Single substitutions in a nanobody directed at a rhodanese-like protein

A largely polar protein surface poses a problem of exchange: its charged and hydrogen-bonding groups are already well served by water, and a binder must offer them comparable partners wherever it covers them. The site considered here, on a rhodanese-like protein from Aerococcaceae, is such a surface, built from loops and helices with only a few hydrophobic side chains. The binder is a nanobody (VHH) of 116 residues. All structures are predicted, and the binding outcomes are computed from them rather than measured.

Target sequence, possibly one domain of the protein: MKEISSDAFYQKIKNGEEPNVLDVRDQAAYQAGHVPGAKHFPLSQIQENMDKLDKDKHYYAICNSGRTSKQASQILSQHGFDVTNVEKGTLGYPGSLEKS

Starting binder sequence: EVKLVESGGGLVQPGGSLRLSCAASGSSSSLWYMGWYRQTPGKQRDLVADIDTSGDTEYGDSVKGRFTISRDNTKNTVYLQMNSLKPEDTAVYYCYGETGSGGGYWGQGTQVTVSS

Here is the predicted structure of the unmutated complex.
Amino acid sequence: MKEISSDAFYQKIKNGEEPNVLDVRDQAAYQAGHVPGAKHFPLSQIQENMDKLDKDKHYYAICNSGRTSKQASQILSQHGFDVTNVEKGTLGYPGSLEKS
Amino acid sequence: EVKLVESGGGLVQPGGSLRLSCAASGSSSSLWYMGWYRQTPGKQRDLVADIDTSGDTEYGDSVKGRFTISRDNTKNTVYLQMNSLKPEDTAVYYCYGETGSGGGYWGQGTQVTVSS
Repeated sequence: MKEISSDAFYQKIKNGEEPNVLDVRDQAAYQAGHVPGAKHFPLSQIQENMDKLDKDKHYYAICNSGRTSKQASQILSQHGFDVTNVEKGTLGYPGSLEKS
Repeated sequence: EVKLVESGGGLVQPGGSLRLSCAASGSSSSLWYMGWYRQTPGKQRDLVADIDTSGDTEYGDSVKGRFTISRDNTKNTVYLQMNSLKPEDTAVYYCYGETGSGGGYWGQGTQVTVSS
């Protein structure tokens, strides 16, 4: 299972990359603040919504601590998706957050 | 709603020990991950330790071998045993709880000061 540190992930955003980011937290957490450009993709709905993802894309999964998104990454990887977990999650992310 | 209440912080000499407790109340049975973060002035909160409902633990590198996290699922309470304390362990320690759906909750924080 692939992982990236919050610092390395932030450098991608800071450098102008537009990674495909899945925020796997609940709606309230997502609306209160998320990594810029992140799509809300809650873990509780992953099975019913994974067919909306593109197997040709590389995704990054993020949550608060990196714990919940690790579970999401494992589920998606088992179904053939290319997913990297963001270690330490939003709590370790040093950049500014976007609100919905 | 979940509420987290820390206790056990205080002043201790280098080499000493403290035990922190965090009790969860409200809808606390939904907490799959509980743990501790700490924060010094001017820095982000750093992971100290966390534990899931099955007892799987994770520790920050600077505390491995000195700190032990444990959890009583029947009381929804997490404990942090801190041994061999060093001045760099001085921080506000926050209890953190995370639901299986990714929602996060924080306690009010408890000060730990390691100084001679």

Residues are numbered sequentially along each chain, without an antibody numbering scheme. Each design makes one substitution in the reference, meaning the best binder so far, and is compared with it. The starting sequence is the first reference, and a substitution is carried forward only where stated.

Design 1. Ile51Phe enlarges a CDR2 residue that only grazes target Arg67. Compared with the reference, it produces looser predicted binding. The phenylalanine makes no more contact than the isoleucine, and although binder Tyr33 gains packing against target Ser65, binder Asp56 loses both its salt bridge and its backbone hydrogen bond to Arg67. The larger ring probably disturbs the way CDR2 meets the arginine.

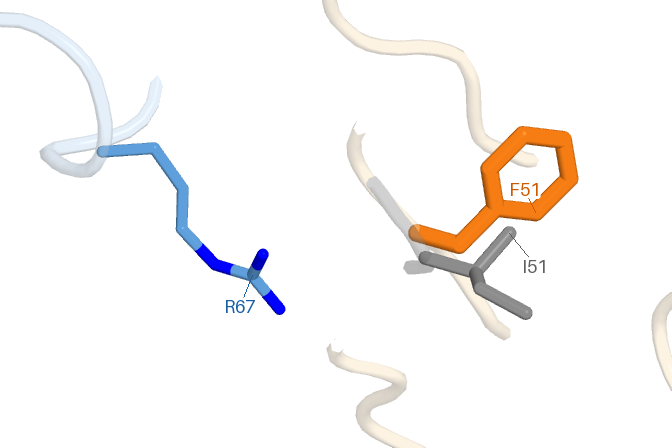
Ile51Phe beside target Arg67, with the old side chain in gray, the new one in orange and the target in blue, as in all the close-ups. Here and below, any dashes link polar atoms that lie close in one sampled model; the text follows the consensus of the predictions, so the two can differ.

Design 2. Gly100Ala adds a methyl group in CDR3, where the glycine lies at the margin of target Leu43 and Thr68. It likely makes the binder neither tighter nor looser than the reference. The alanine is just as peripheral, so the methyl group appears to find room without finding a useful partner.

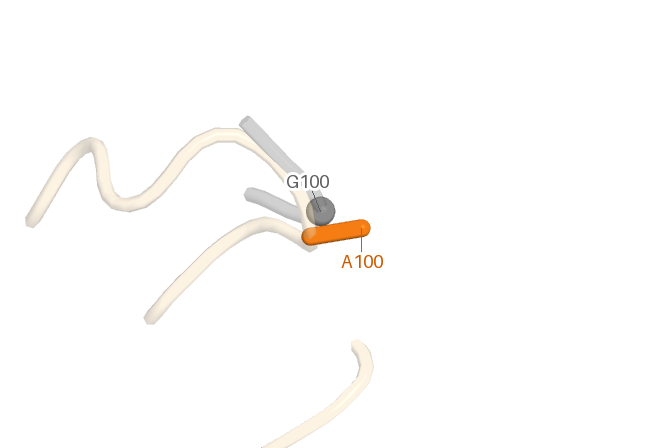
Gly100Ala, with no target residue near enough to be drawn.

Design 3. Asp50Glu lengthens a CDR2 side chain that forms a salt bridge with target Arg67. The substitution reduces predicted affinity for the target. The complex cannot be modelled with confidence, so the new contacts are unknown. Since the charge is unchanged, the salt bridge probably depends on the exact reach of aspartate.

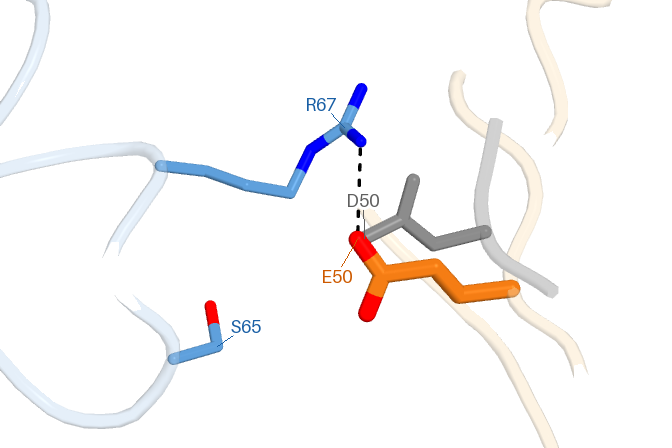
Asp50Glu with target Ser65 and Arg67.

Design 4. Gly102Arg replaces a CDR3 glycine whose backbone hydrogen-bonds to target Asn64. With it applied, binding is presumably reduced. No reliable arrangement of the two proteins emerges. Glycine permits close approaches and backbone angles that other residues resist, and the loop may need that freedom to reach Asn64.

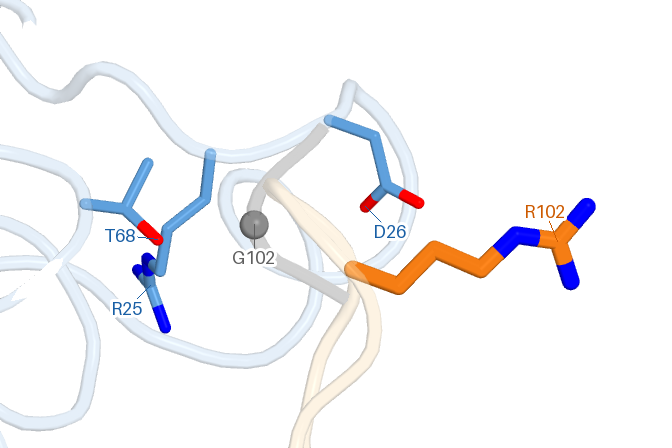
Gly102Arg with target Arg25, Asp26 and Thr68.

Design 5. Ser101Thr alters a CDR3 residue joined to target Asp26 by a hydrogen bond between the two backbones. In the prediction, it produces binding equivalent to that of the reference. Threonine keeps the same bond, which plausibly explains the result, as a main-chain contact can be indifferent to a modest change of side chain.

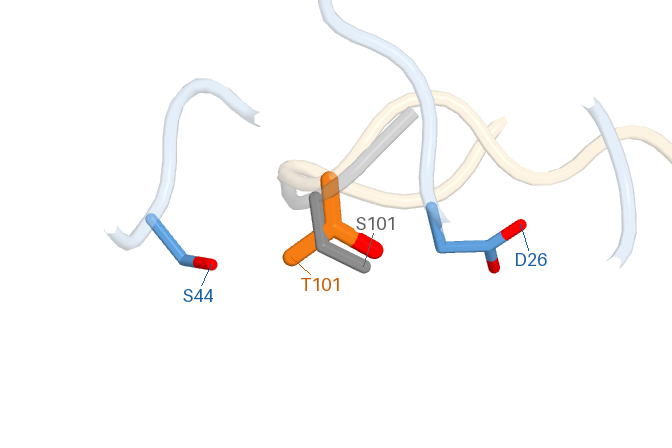
Ser101Thr with target Asp26 and Ser44.

Design 6. Glu58Asp shortens another CDR2 residue that forms a salt bridge with target Arg67. It likely leaves the binder about as tight as the reference. The aspartate pairs with target Lys88 instead. One salt bridge may compensate for the other, or the link from position 58 to Arg67 may contribute little in the first place.

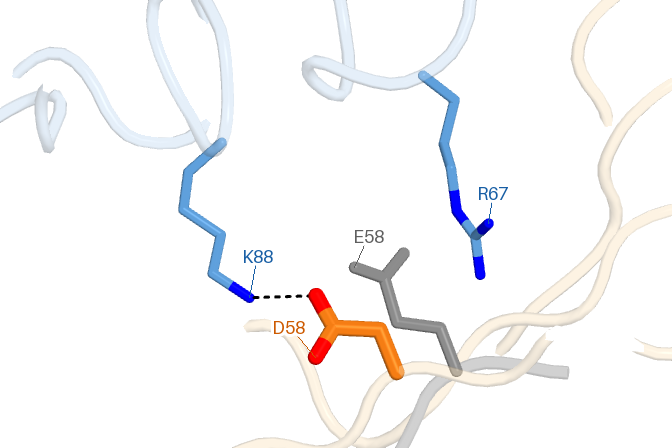
Glu58Asp with target Arg67 and Lys88.

Design 7. Glu98Val places a branched hydrocarbon in CDR3, where the glutamate hydrogen-bonds to target Ser65 and Thr68. The substitution sharply reduces predicted affinity. The binder's placement becomes uncertain. A valine side chain cannot accept hydrogen bonds, so the two target residues probably lose their partner and gain nothing in return.

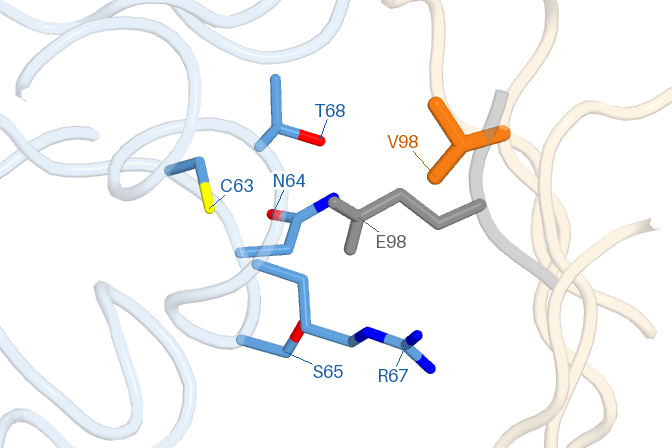
Glu98Val with target Cys63, Asn64, Ser65, Arg67 and Thr68.

Design 8. Asp50Pro removes the CDR2 carboxylate that pairs with target Arg67. With this change, binding is presumably weakened. The model offers no dependable contacts to inspect. Proline lacks the charge and also constrains the backbone; taken with the glutamate result, this suggests that position 50 needs an acidic group held at a particular distance.

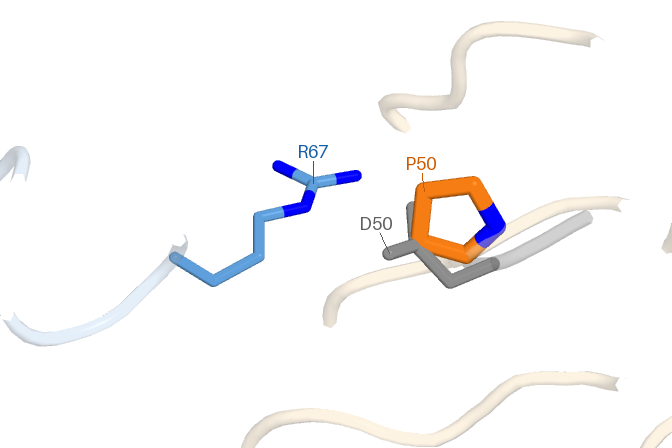
Asp50Pro near target Arg67, with the variant superimposed on the pose of the reference.

Design 9. Gly100Lys introduces a long, positive side chain at the CDR3 position that skirts target Leu43 and Thr68. Its computed binding is on a par with that of the reference. Lysine, like alanine, makes only faint contact with these residues. Tolerance of two such different side chains suggests that the position is open to solvent.

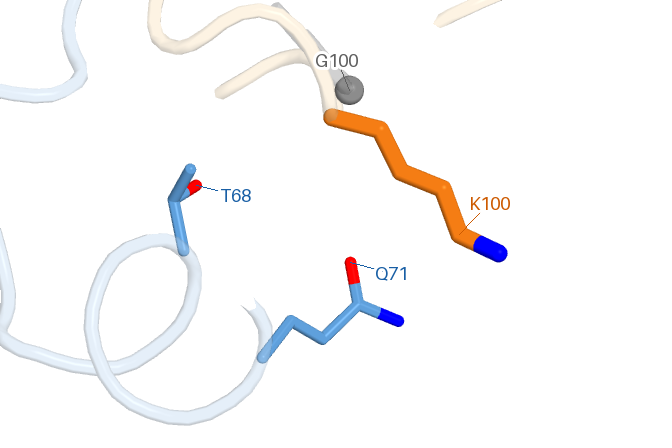
Gly100Lys with target Thr68 and Gln71.

Design 10. Gly104Arg replaces a CDR3 glycine that lies lightly against target Asn64. It likely makes the binder far looser than the reference. The prediction does not settle on a trustworthy complex. The glycine's slight contact does not account for so large a loss, and arginine may instead crowd the interface or distort the loop.

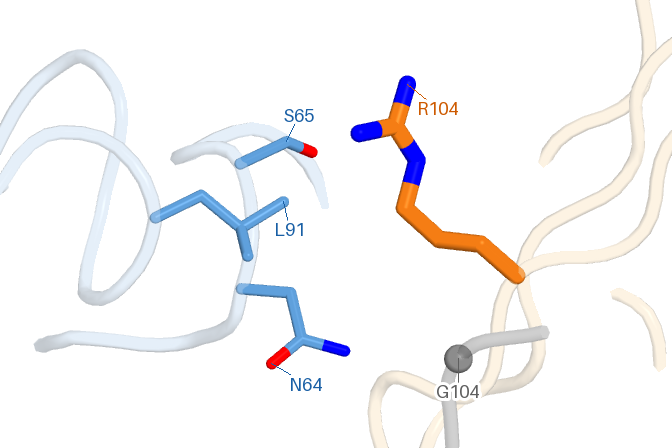
Gly104Arg with target Asn64, Ser65 and Leu91.

Design 11. Tyr96Gln exchanges an aromatic CDR3 residue that both hydrogen-bonds to target Asn64 and packs against target Leu91. The substitution lowers predicted affinity. Where the glutamine sits cannot be established. Its amide can form hydrogen bonds, but it probably cannot stand in for the broad ring that covers the leucine.

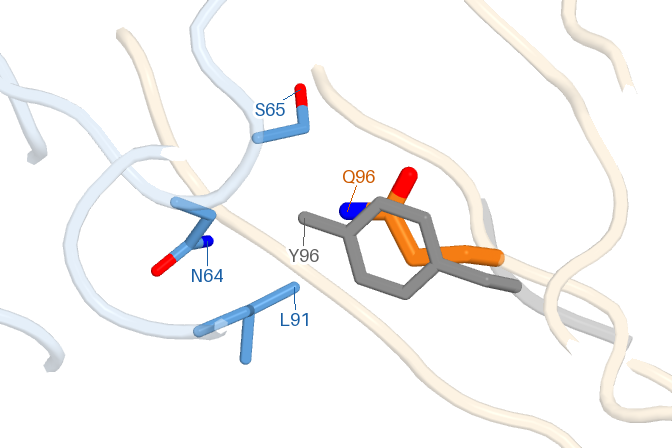
Tyr96Gln with target Asn64, Ser65 and Leu91.

Design 12. Glu98Pro puts a rigid ring in place of the CDR3 carboxylate that engages target Ser65 and Thr68. With it applied, binding is presumably much reduced. The modelled complex is again unreliable. Backbone strain is possible, but valine fares similarly, so loss of the glutamate's hydrogen bonds is the simpler explanation.

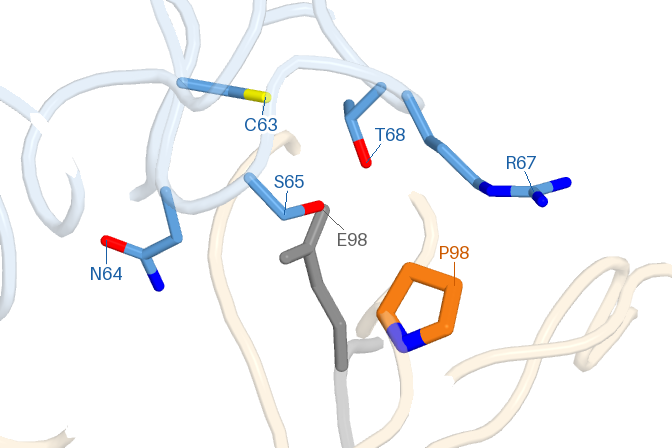
Glu98Pro with target Cys63, Asn64, Ser65, Arg67 and Thr68.

Design 13. Tyr33Asp changes a CDR1 residue that packs against target Arg67 and hydrogen-bonds to target Gln71. Relative to the reference, it produces looser predicted binding. No binding mode can be assigned with assurance. An acid might seem a natural partner for arginine, but aspartate has no ring to lay against it and is probably too short to reach Gln71.

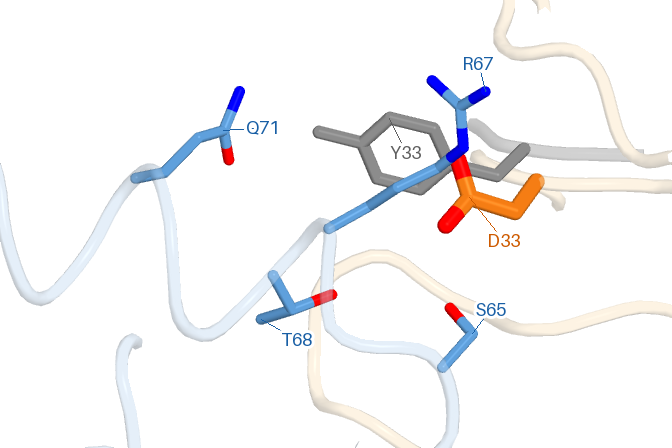
Tyr33Asp with target Ser65, Arg67, Thr68 and Gln71.

Design 14. Gly102Asn adds a small, neutral side chain where the CDR3 backbone hydrogen-bonds to target Asn64. It likely makes the binder looser than the reference. The asparagine packs against target Asp26, but the bond to Asn64 is gone. This supports the idea that a side chain here pulls the backbone away from its partner.

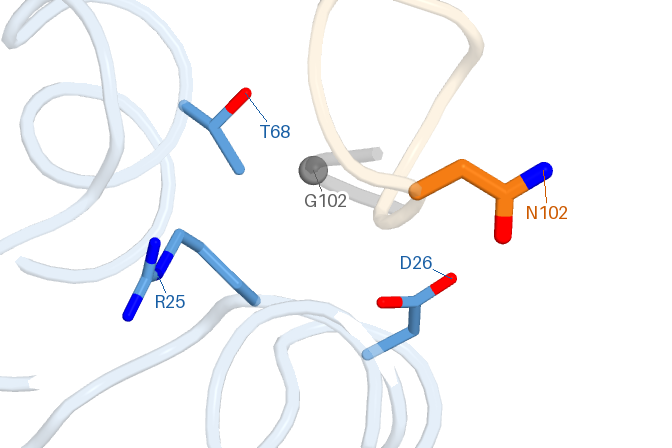
Gly102Asn with target Arg25, Asp26 and Thr68.

Design 15. Glu98Asn offers a shorter, neutral amide in place of the CDR3 glutamate bonded to target Ser65 and Thr68. The substitution greatly reduces predicted affinity. The position of the binder is left unresolved. With valine, proline and asparagine all faring poorly, polarity alone seems insufficient, and the site probably requires the length of glutamate, its charge, or both.

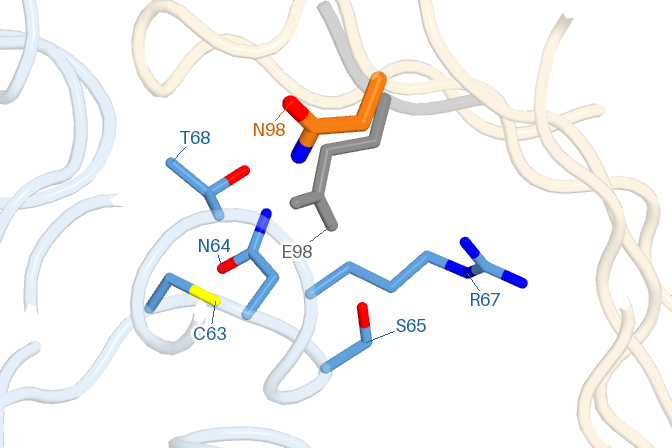
Glu98Asn with target Cys63, Asn64, Ser65, Arg67 and Thr68.

Design 16. Gly102Glu brings a negative charge to the CDR3 position whose backbone bonds to target Asn64. With this change, binding is presumably diminished. The prediction yields no credible interface. Positive, neutral and negative replacements all fall short of glycine, which points to space or backbone conformation, rather than charge, as the constraint.

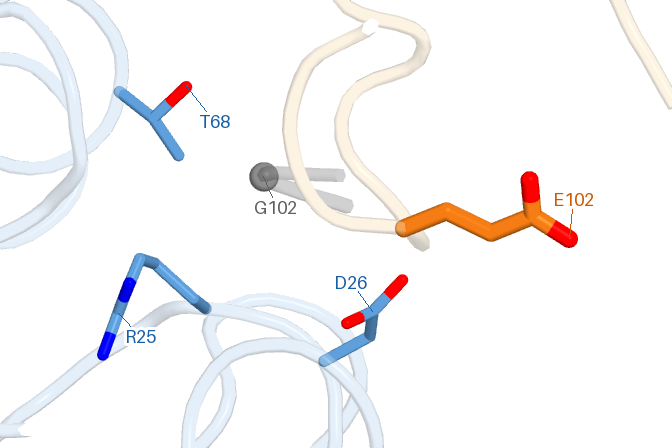
Gly102Glu near target Arg25, Asp26 and Thr68, with the variant superimposed on the pose of the reference.

Design 17. Tyr96Asn installs a short amide in place of the CDR3 tyrosine that spans target Asn64 and Leu91. It produces far looser predicted binding than the reference. The new contacts are too uncertain to describe. The loss exceeds that for glutamine, consistent with a shorter side chain leaving more of the tyrosine's space unfilled.

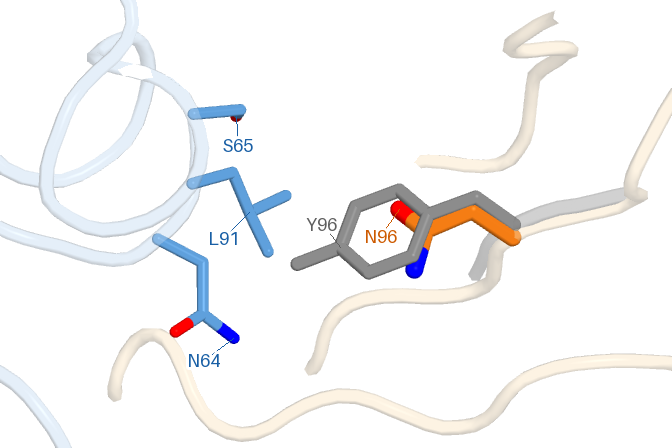
Tyr96Asn with target Asn64, Ser65 and Leu91.

Design 18. Gly103Ser adds a hydroxyl-bearing side chain to a CDR3 glycine that brushes target Asp26 and Asn64. It likely makes the binder tighter than the reference. The serine hydrogen-bonds to Asp26, while binder Ser101 loses its backbone bond to that residue and binder Glu58 loses its salt bridge to target Arg67. A small hydrogen-bond donor suits an aspartate, and the new bond apparently outweighs both losses. Gly103Ser is carried forward, and this design becomes the reference.

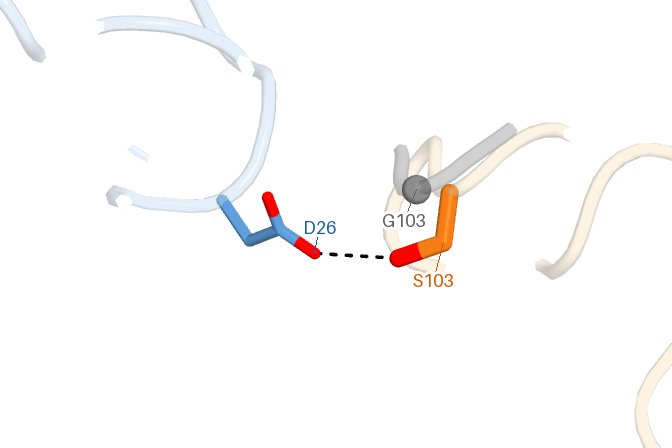
Gly103Ser with target Asp26.

Design 19. Glu58Arg reverses the charge of a CDR2 residue that, in the reference carrying Ser103, has only marginal contact with target Arg67. The substitution greatly enhances predicted affinity. The arginine hydrogen-bonds to the backbone of target Ser65 and Glu87 and packs against Arg67, despite bringing two positive charges close together. Its long side chain can donate hydrogen bonds to backbone carbonyls, which neither glutamate nor aspartate normally can, and the nearby binder Asp50 and Asp56 may offset the repulsion. Glu58Arg is carried forward.

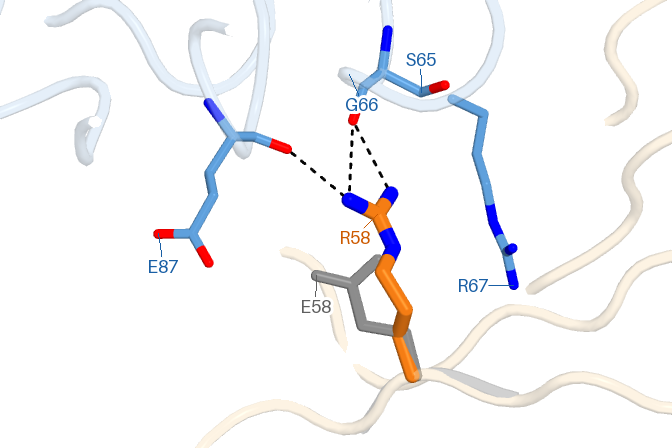
Glu58Arg with target Ser65, Gly66, Arg67 and Glu87.

Design 19 is the best overall. It differs from the starting sequence by Gly103Ser and Glu58Arg, is predicted to bind far more tightly, and has a confidently modelled interface.

Final binder sequence: EVKLVESGGGLVQPGGSLRLSCAASGSSSSLWYMGWYRQTPGKQRDLVADIDTSGDTRYGDSVKGRFTISRDNTKNTVYLQMNSLKPEDTAVYYCYGETGSGSGYWGQGTQVTVSS

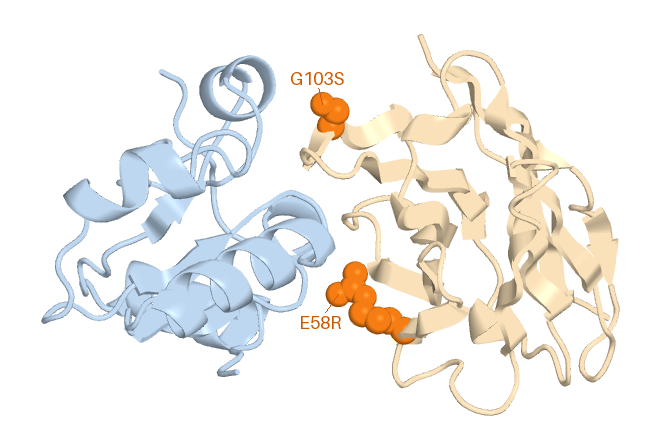
The whole final complex, with the target in pale blue, the binder in pale orange and the side chains that differ from the start as orange spheres.

The predictions favor a binder that surrounds target Arg67 with several kinds of chemistry. Binder Asp50 and Asp56 supply salt bridges, while the ring of Tyr33 packs against the arginine and its hydroxyl reaches target Gln71. At binder position 58 they favor arginine, which bonds to the backbone of target Ser65 and Glu87, although it is tested only together with Ser103.

In CDR3, the models favor glutamate at position 98 for target Ser65 and Thr68, tyrosine at 96 for target Asn64 and Leu91, and serine at 103 for target Asp26. Glycine is preferred at 102 over every replacement tried, and at 104 over arginine. Binder Tyr37 and Trp106 also pack against target Leu91, Gln44 bonds to the backbone of target Leu91 and Tyr93, and Trp32 rests on target Gln71, but no substitution tests the importance of these residues.

Binder positions 100 and 101 accept the changes tried without predicted gain. The predictions argue against removing Glu98, trading Tyr33 or Tyr96 for smaller polar residues, lengthening or removing the acid at position 50, and adding bulk at 51, 102 or 104. At this site, they favor polar groups with the proper reach, supported by aromatic packing, over simple matching of opposite charges.